Scientist: The target is formylmethanofuran dehydrogenase from an unclassified Candidatus Bathyarchaeota, and the binder is a nanobody.

Target sequence: MIVHGDVGNEAGCYMRGGTIKIHGDAGEFAGIHMQGGEILIMGNSHGRPGASMVKGKIAICGHVSSVLPTFTIEDLREKVKICGERIEGQFYLFEGDHAEGGSGRLYISRDRNPQLRSYERYL

Starting design: EVQLVESGGGLVQPGGSLTLSCAASGFAIRNAEVAWYRQAPGKKRELVAFIYFGDSTKYMDSVKGRFTISRDNAKNSVYLQMNSLRAEDTAVYYCAAESVVTGHNSWGQGTLVTVSS

Predicted complex (target, then binder):
């Protein structure tokens, strides 16, 4: 699935597989209850991406309004492979949602998110 | 500057109780979602309890019924009441918060809880 513009809240809600590529911005709760699949957001996202996610992958190339404290930082990556694409650049890798015992992967651009730099002390 | 400071850790016997505090500065705890994590030696940090912005709570199965997370907006703090402590609860306990107003995340340096005879 390809969206050439923006999407609202809860993009990919309960997604079990497949891919969603969003060329614009997303609202809150992108990937909420996600159980598998991949969501790529080229623009910005509002807060709490991946809430209640169990598995799957989300990448946000722009600014994110907030990251849930039930996600933990795992790594800083030099690229992300998602939706059949390779996106170059530094991305924080978060794992969650731990409130659901989840092992989903949430990638967030480092350079677009200076408010997340405090996470680097845990790498 | 946004900070979280944990306190209240210590040595306690099995079956005992402790109250941990997570004091926030630089933001209002009423505007935050807060998680408690713990890390035992040689293990990964694991989520213990979480309080949502609207004050509903979630607990991991290993602590459900024994631990209670609560918020005190007047003291700008979140608490973890730990009852019926077991040896396997021995860990460094951390709080982590996300402000829904500013989007900034913060976590503390940790407080050690030791459960031993």
């Amino acid at each position: 699935m390809i969206v050439h513009g923006d999407v609202g809240n809860e993009a990919g809600c309960y997604m079990r597989g497949g891919t969603i590529k969003i060329h614009g911005d997303a609202g809150e709760f992108a990937g909420i209850h996600m159980q598998g699949g991949e969501i790529l957001i080229m623009g910005n996202s509002h807060g709490r991406p991946g809430a209640s996610m169990v598995k799957g992958k989300i990448a946000i190339c722009g600014h994110v309004s907030s990251v849930l404290p039930t996600f933990t930082i795992e790594d800083l990556r030099e690229k992300v492979k998602i939706c059949g694409e390779r996106i170059e650049g530094q991305f924080y890798l978060f794992e969650g949602d731990h409130a659901e015992g989840g092992s989903g992967r949430l990638y967030i651009s480092r350079d677009r998110n200076p408010q997340l730099r405090s996470y680097e002390r845990y790498l | 500057e946004v900070q979280l400071v944990e306190s209240g850790g210590g040595l306690v016997q099995p079956g005992g109780s402790l109250t941990l505090s997570c004091a926030a500065s630089g933001f209002a705890i009423r505007n935050a979602e807060v998680a408690w994590y713990r890390q035992a030696p040689g293990k990964k940090r694991e989520l213990v309890a979480f309080i949502y912005f609207g004050d509903s709570t979630k607990y991991m199965d290993s602590v459900k019924g024994r631990f209670t997370i609560s918020r005190d907006n007047a003291k700008n703090s979140v608490y973890l009441q730990m009852n019926s402590l077991r040896a396997e609860d021995t860990a460094v306990y951390y709080c982590a918060a996300e402000s829904v107003v500013t989007g900034h995340n913060s976590w503390g340096q940790g407080t050690l809880v030791t459960v031993s005879s």

How does this design sit on the target?

Colleague: All the structures and outcomes here are computed predictions, with no experimental check. Numbering runs sequentially along each chain and follows no antibody scheme.

The nanobody gathers around a target loop containing P69. Its E33, A35, F50 and E98 touch that proline, and its Y37 hydrogen bonds to the proline's backbone. E33, in CDR1, also forms a salt bridge with target R48. In CDR3, E98 hydrogen bonds to target S66, and N105 to target Y119 and the V67 backbone. From the framework, L47 lies against target T70, H98 and A99, W107 meets helical Y119 and Y122, and K44 and K58 pair with target E95 and E100, respectively.

Scientist: What does F to N at position 53 of the binder do?

Colleague: Predicted affinity stays about the same. Neither residue at this CDR2 position keeps contact with the target, and the starting design remains the running best.

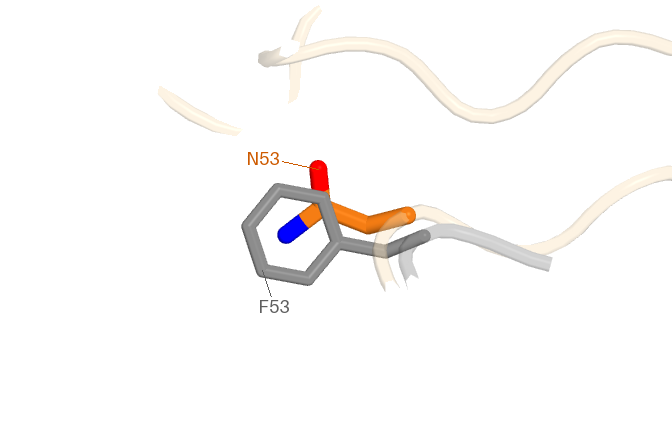
F to N at position 53, with no target residue close enough to draw; close-ups show old side chains in gray, new ones in orange and target residues in blue. Each close-up shows one of several predicted models, with close polar atoms joined by dashes; the discussion ignores those that don't recur across predictions.

Scientist: What about F to H at position 50, A to T at 97, E to K at 98 and G to H at 103?

Colleague: Predicted affinity decreases sharply, and the variant has no reliable placement. Lysine at 98 might be repelled by target R48, and histidine might cover target P69 and T70 less well than F50, but the four effects cannot be separated.

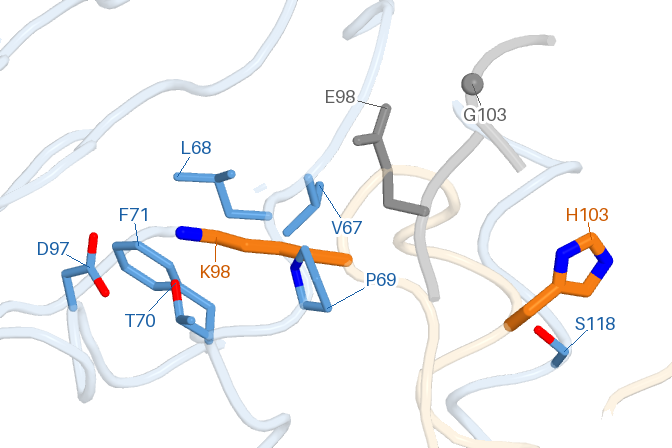
E to K at 98 and G to H at 103, overlaid on the earlier pose near target V67, P69 and T70.

Scientist: And K to Y at position 58, A to W at 97, E to T at 98 and N to M at 105?

Colleague: There is a large decrease in predicted affinity. The new contacts are uncertain, though tyrosine cannot keep the salt bridge to target E100, and methionine lacks asparagine's hydrogen-bonding amide.

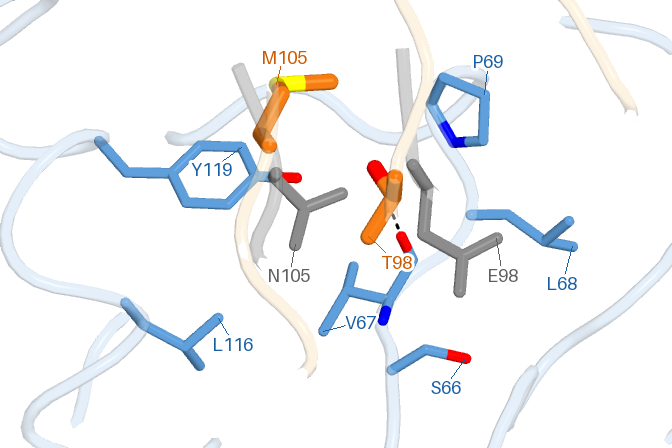
E to T at 98 and N to M at 105, with target S66, V67, P69 and Y119.

Scientist: What does K to Y at position 58 do alone?

Colleague: It decreases predicted affinity. Lysine pairs with target E100 and hydrogen bonds to the A99 backbone, so a positive charge probably suits this spot. Where tyrosine would sit is unclear.

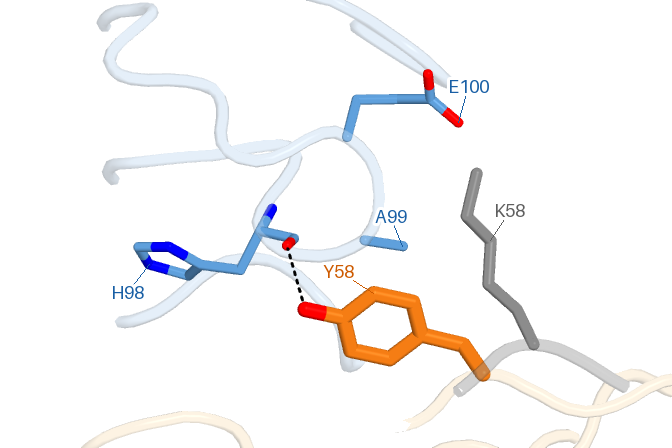
K to Y at 58, with target H98, A99 and E100.

Scientist: Suppose we combine A to L at position 28, E to L at 33, E to L at 98 and V to L at 100.

Colleague: Predicted affinity increases, and this becomes the running best. L33 gives up the salt bridge to target R48 but still touches P69. L98 rests on target S66 and P69 without the former hydrogen bond, and L100 lies against R48, which valine only grazed. L28 makes no lasting contact, and binder M60 leaves target A99. Nonpolar cover for the proline ring and arginine stem may outweigh the lost polar bonds, though no single substitution can take the credit.

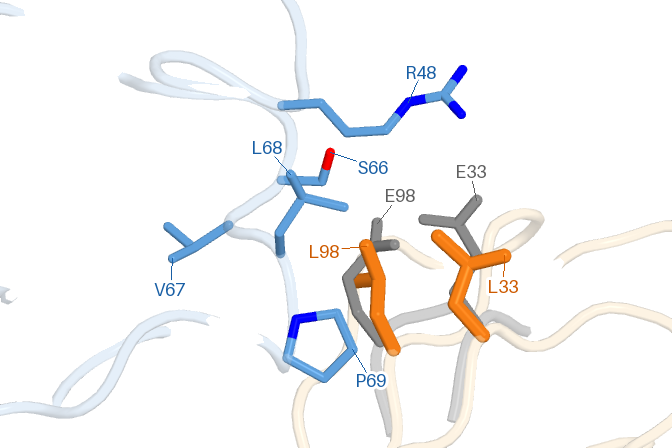
E to L at 98 and at 33, with target R48, S66 and P69.

Scientist: On that design, what about H to R at position 104?

Colleague: Predicted affinity decreases, so H104 stays. Neither side chain at this CDR3 position engages the target consistently, which leaves the drop unexplained.

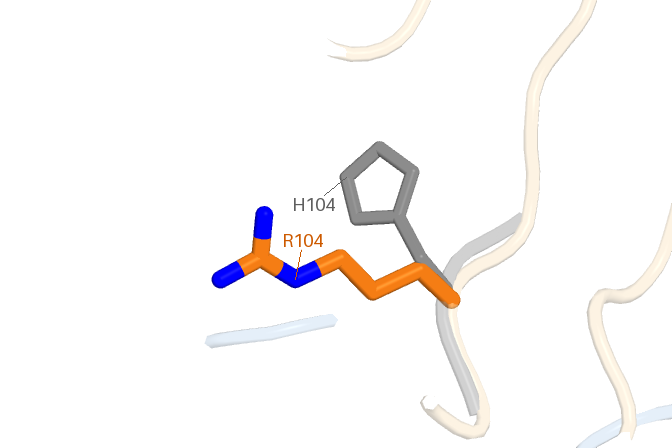
H to R at 104, with no target residue near enough to show.

Scientist: How does F to N at position 53 fare alongside the leucines?

Colleague: Here it increases predicted affinity, and N53 joins the running best. The position still has no stable target contact, so the contacts do not say why its effect differs between designs.

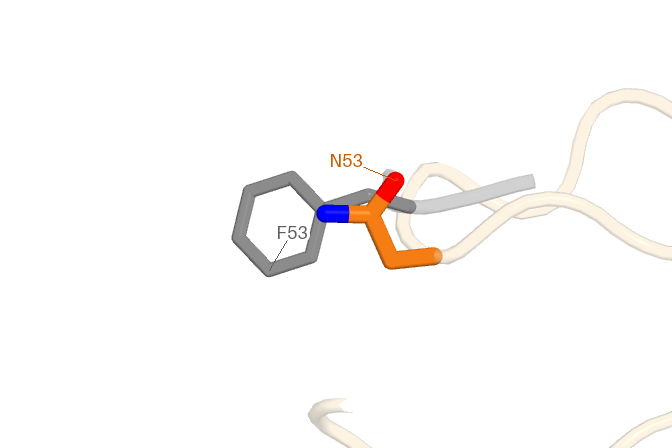
F to N at 53, with no target residue in drawing range.

Scientist: And H to R at position 104, now with N53?

Colleague: Predicted affinity is essentially unchanged. Neither residue holds on to the target, and the running best keeps histidine.

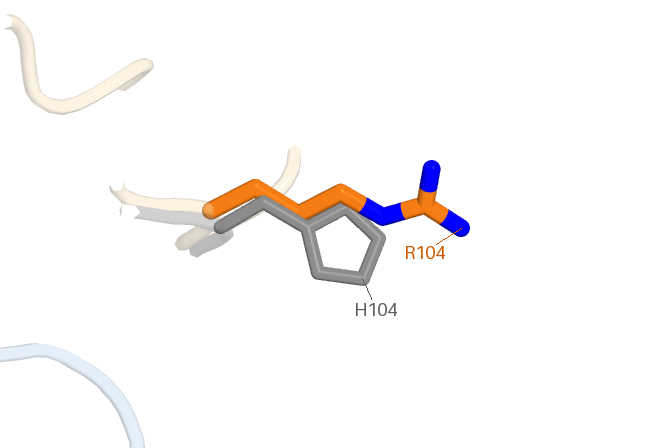
H to R at 104, with no target residue close enough to appear.

Scientist: What happens with L to Q at position 98?

Colleague: Predicted affinity decreases greatly, and no dependable pose emerges. Leucine lies against target S66 and P69, and a polar amide of similar size is probably a poorer partner for the proline ring.

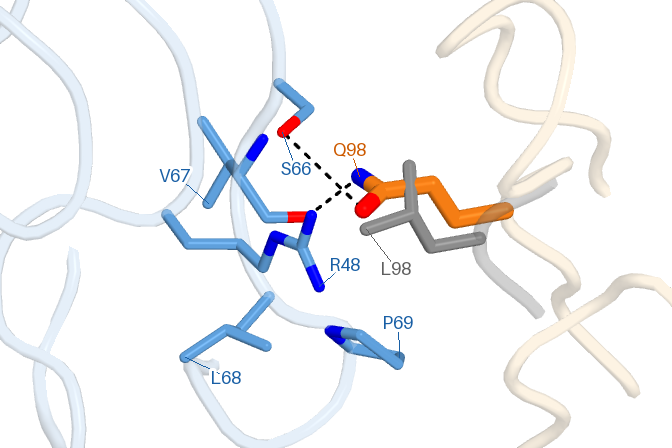
L to Q at 98, with target R48, S66 and P69.

Scientist: And N to D at position 105?

Colleague: That brings a steep decrease in predicted affinity, with the placement uncertain. Asparagine bonds to target Y119 and the V67 backbone. Aspartate has nearly the same shape but adds a charge and cannot donate a side-chain hydrogen bond, either of which could matter.

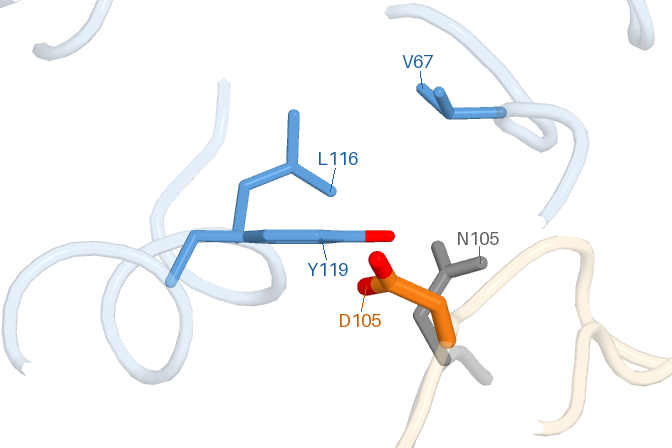
N to D at 105, overlaid on the earlier pose with target V67, L116 and Y119.

Scientist: What about L to F at position 33?

Colleague: Predicted affinity decreases. Phenylalanine keeps the contact with target P69 and also reaches L68, so the contacts alone do not explain it. The larger, rigid ring may fit less comfortably.

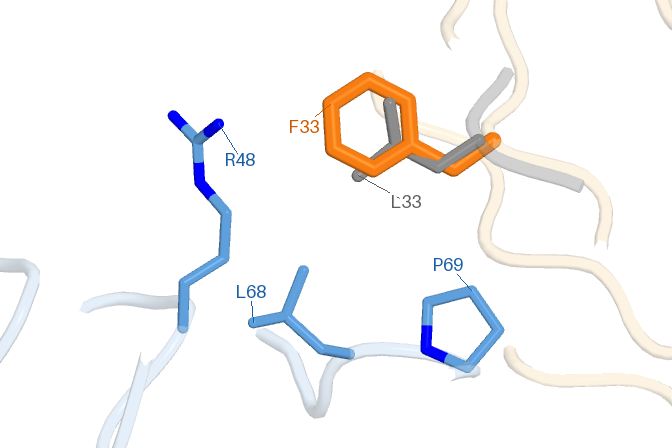
L to F at 33, with target R48, L68 and P69.

Scientist: What does L to W at position 100 do?

Colleague: It decreases predicted affinity heavily and leaves no trustworthy pose. Leucine rests against target R48, where tryptophan may be too bulky.

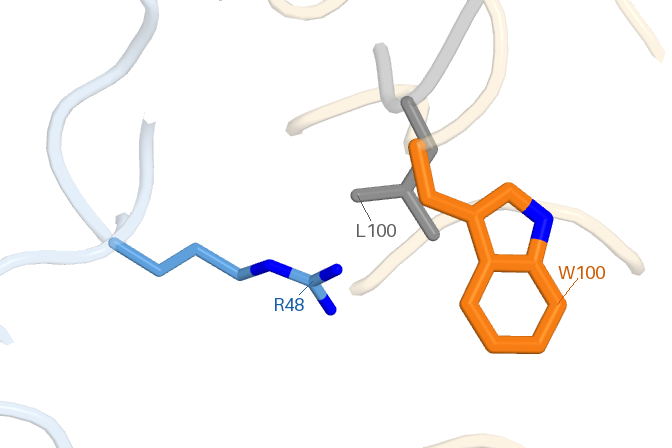
L to W at 100, with target R48.

Scientist: And F to S at position 50?

Colleague: Predicted affinity decreases. This CDR2 phenylalanine covers target P69 and T70, whereas serine only brushes T70 and A99. The small polar group probably leaves that surface underfilled.

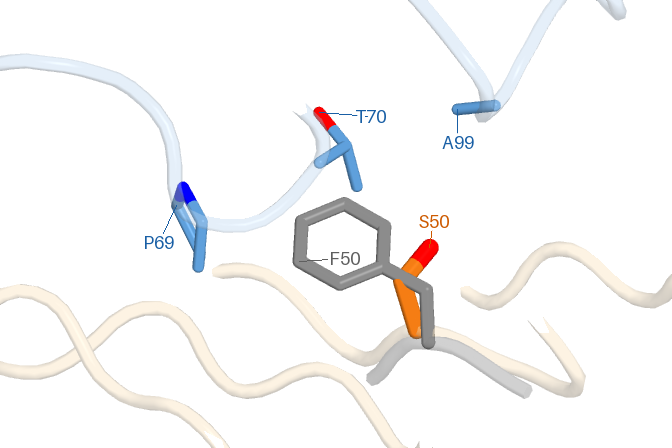
F to S at 50, with target P69, T70 and A99.

Scientist: How about N to L at position 105?

Colleague: The result is a large decrease in predicted affinity. Leucine touches target P69 and Y119 but loses the hydrogen bonds to V67 and Y119. Together with the aspartate variant, this suggests that the neutral amide itself matters.

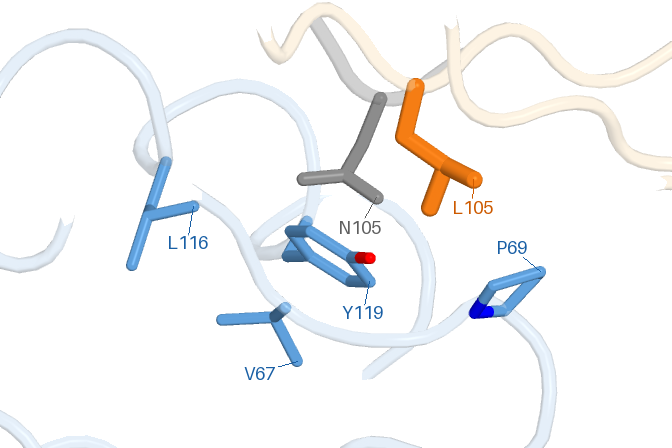
N to L at 105, with target V67, P69, L116 and Y119.

Scientist: Suppose we combine L to E at position 33, L to Q at 98, H to Y at 104 and N to S at 105.

Colleague: Predicted affinity decreases, so none is kept. E33 regains the salt bridge to target R48, Y104 touches target Q115, and K58 regains its bond to the target's A99 backbone. S105 makes a backbone hydrogen bond to target S118 in place of asparagine's bonds. However, Q98 and Y37 no longer pack against target P69, and K44 loses a salt bridge, by now with target E74. The gains apparently fail to offset the losses.

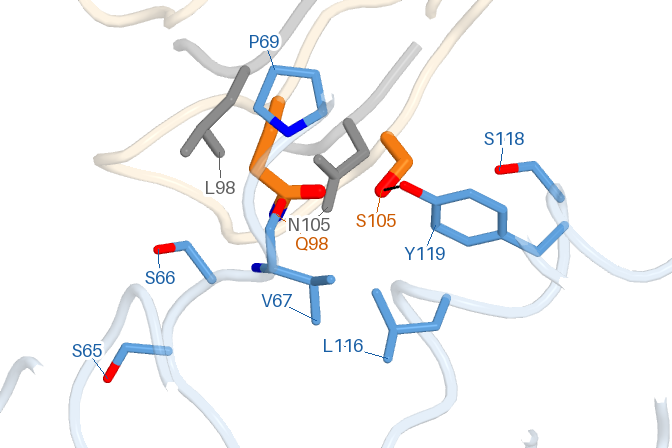
L to Q at 98 and N to S at 105, with target S66, V67, P69, S118 and Y119.

Scientist: What about G to D at position 54?

Colleague: Predicted affinity increases, and D54 is carried into the running best. Neither residue at this CDR2 position stays in touch with the target, so the contacts offer no explanation.

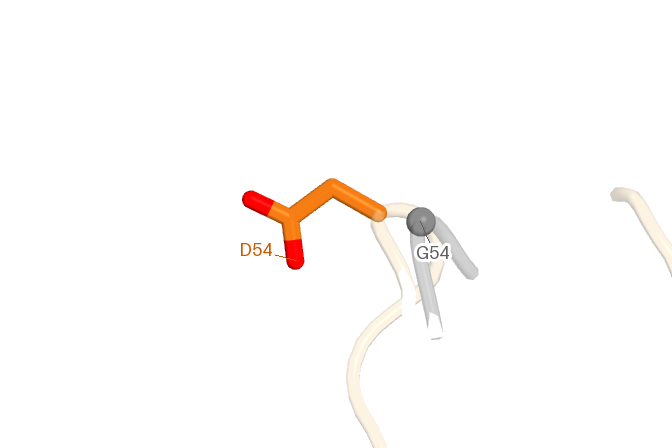
G to D at 54, with no target residue near enough to draw.

Scientist: And L to T at position 28, L to E at 33, N to V at 53 and L to E at 98?

Colleague: Predicted affinity decreases sharply, with no reliable pose. The variant replaces L33, against target P69, and L98, now against target R48, S66 and P69. Returning charges to this patch is a plausible cause, but the other two substitutions may contribute.

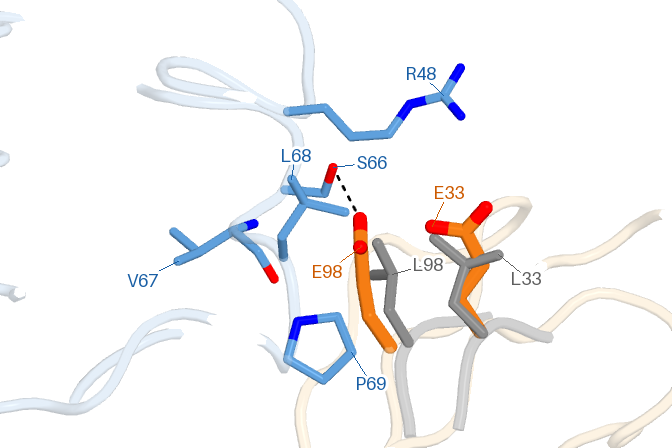
L to E at 98 and at 33, with target R48, S66 and P69.

Scientist: What about F to V at position 50, Y to M at 52, L to I at 100 and G to Y at 103?

Colleague: Together they decrease predicted affinity. V50 keeps target T70 but loses P69, M52 lacks tyrosine's faint contact with target A99, and I100 only skims target R48. Y103 settles against target S66, which seemingly cannot make up for thinner packing elsewhere.

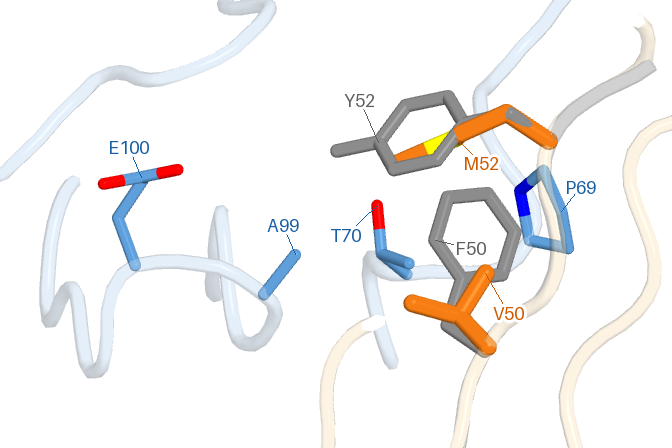
F to V at 50 and Y to M at 52, with target P69, T70, A99 and E100.

Scientist: And H to R at position 104, with D54 present?

Colleague: Predicted affinity holds about level, and the running best is unchanged. Arginine finds no lasting partner, while binder Y37 stops packing against target P69.

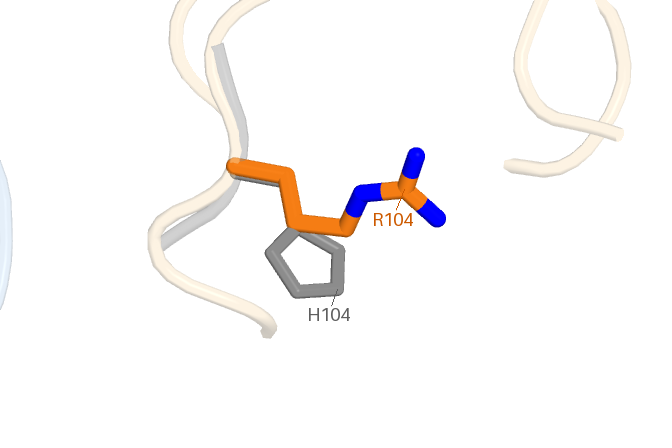
H to R at 104, with no target residue within drawing distance.

Scientist: Which design is best overall?

Colleague: The one carrying L28, L33, N53, D54, L98 and L100. Its predicted affinity is far above the starting design's, and its interface is modelled with confidence.

Final design: EVQLVESGGGLVQPGGSLTLSCAASGFLIRNALVAWYRQAPGKKRELVAFIYNDDSTKYMDSVKGRFTISRDNAKNSVYLQMNSLRAEDTAVYYCAALSLVTGHNSWGQGTLVTVSS

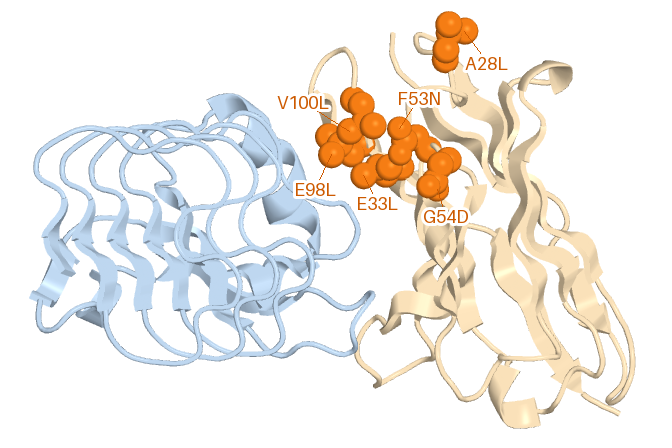
The whole final complex, with the target pale blue, the binder pale orange and side chains that differ from the start as orange spheres.

Scientist: So what does this target want from a binder?

Colleague: The predictions favor nonpolar cover around target P69 and R48: leucines at binder positions 33, 98 and 100, and a phenylalanine at 50 spanning P69 and T70. Beside that patch they favor specific polar partners, with N105 bonding to target V67 and Y119, and K58 pairing with target E100. The binder's framework residues Y37, K44, R45, L47 and W107 also carry the interface, though no variant tests them. N53 and D54 are favored in this design without steady contact.

The predictions argue against larger aromatics at 33 or 100, glutamine at 98, a small side chain at 50, tyrosine at 58, and trading the amide at 105 for an acid or a hydrocarbon. Arginine at 104 offers no predicted gain.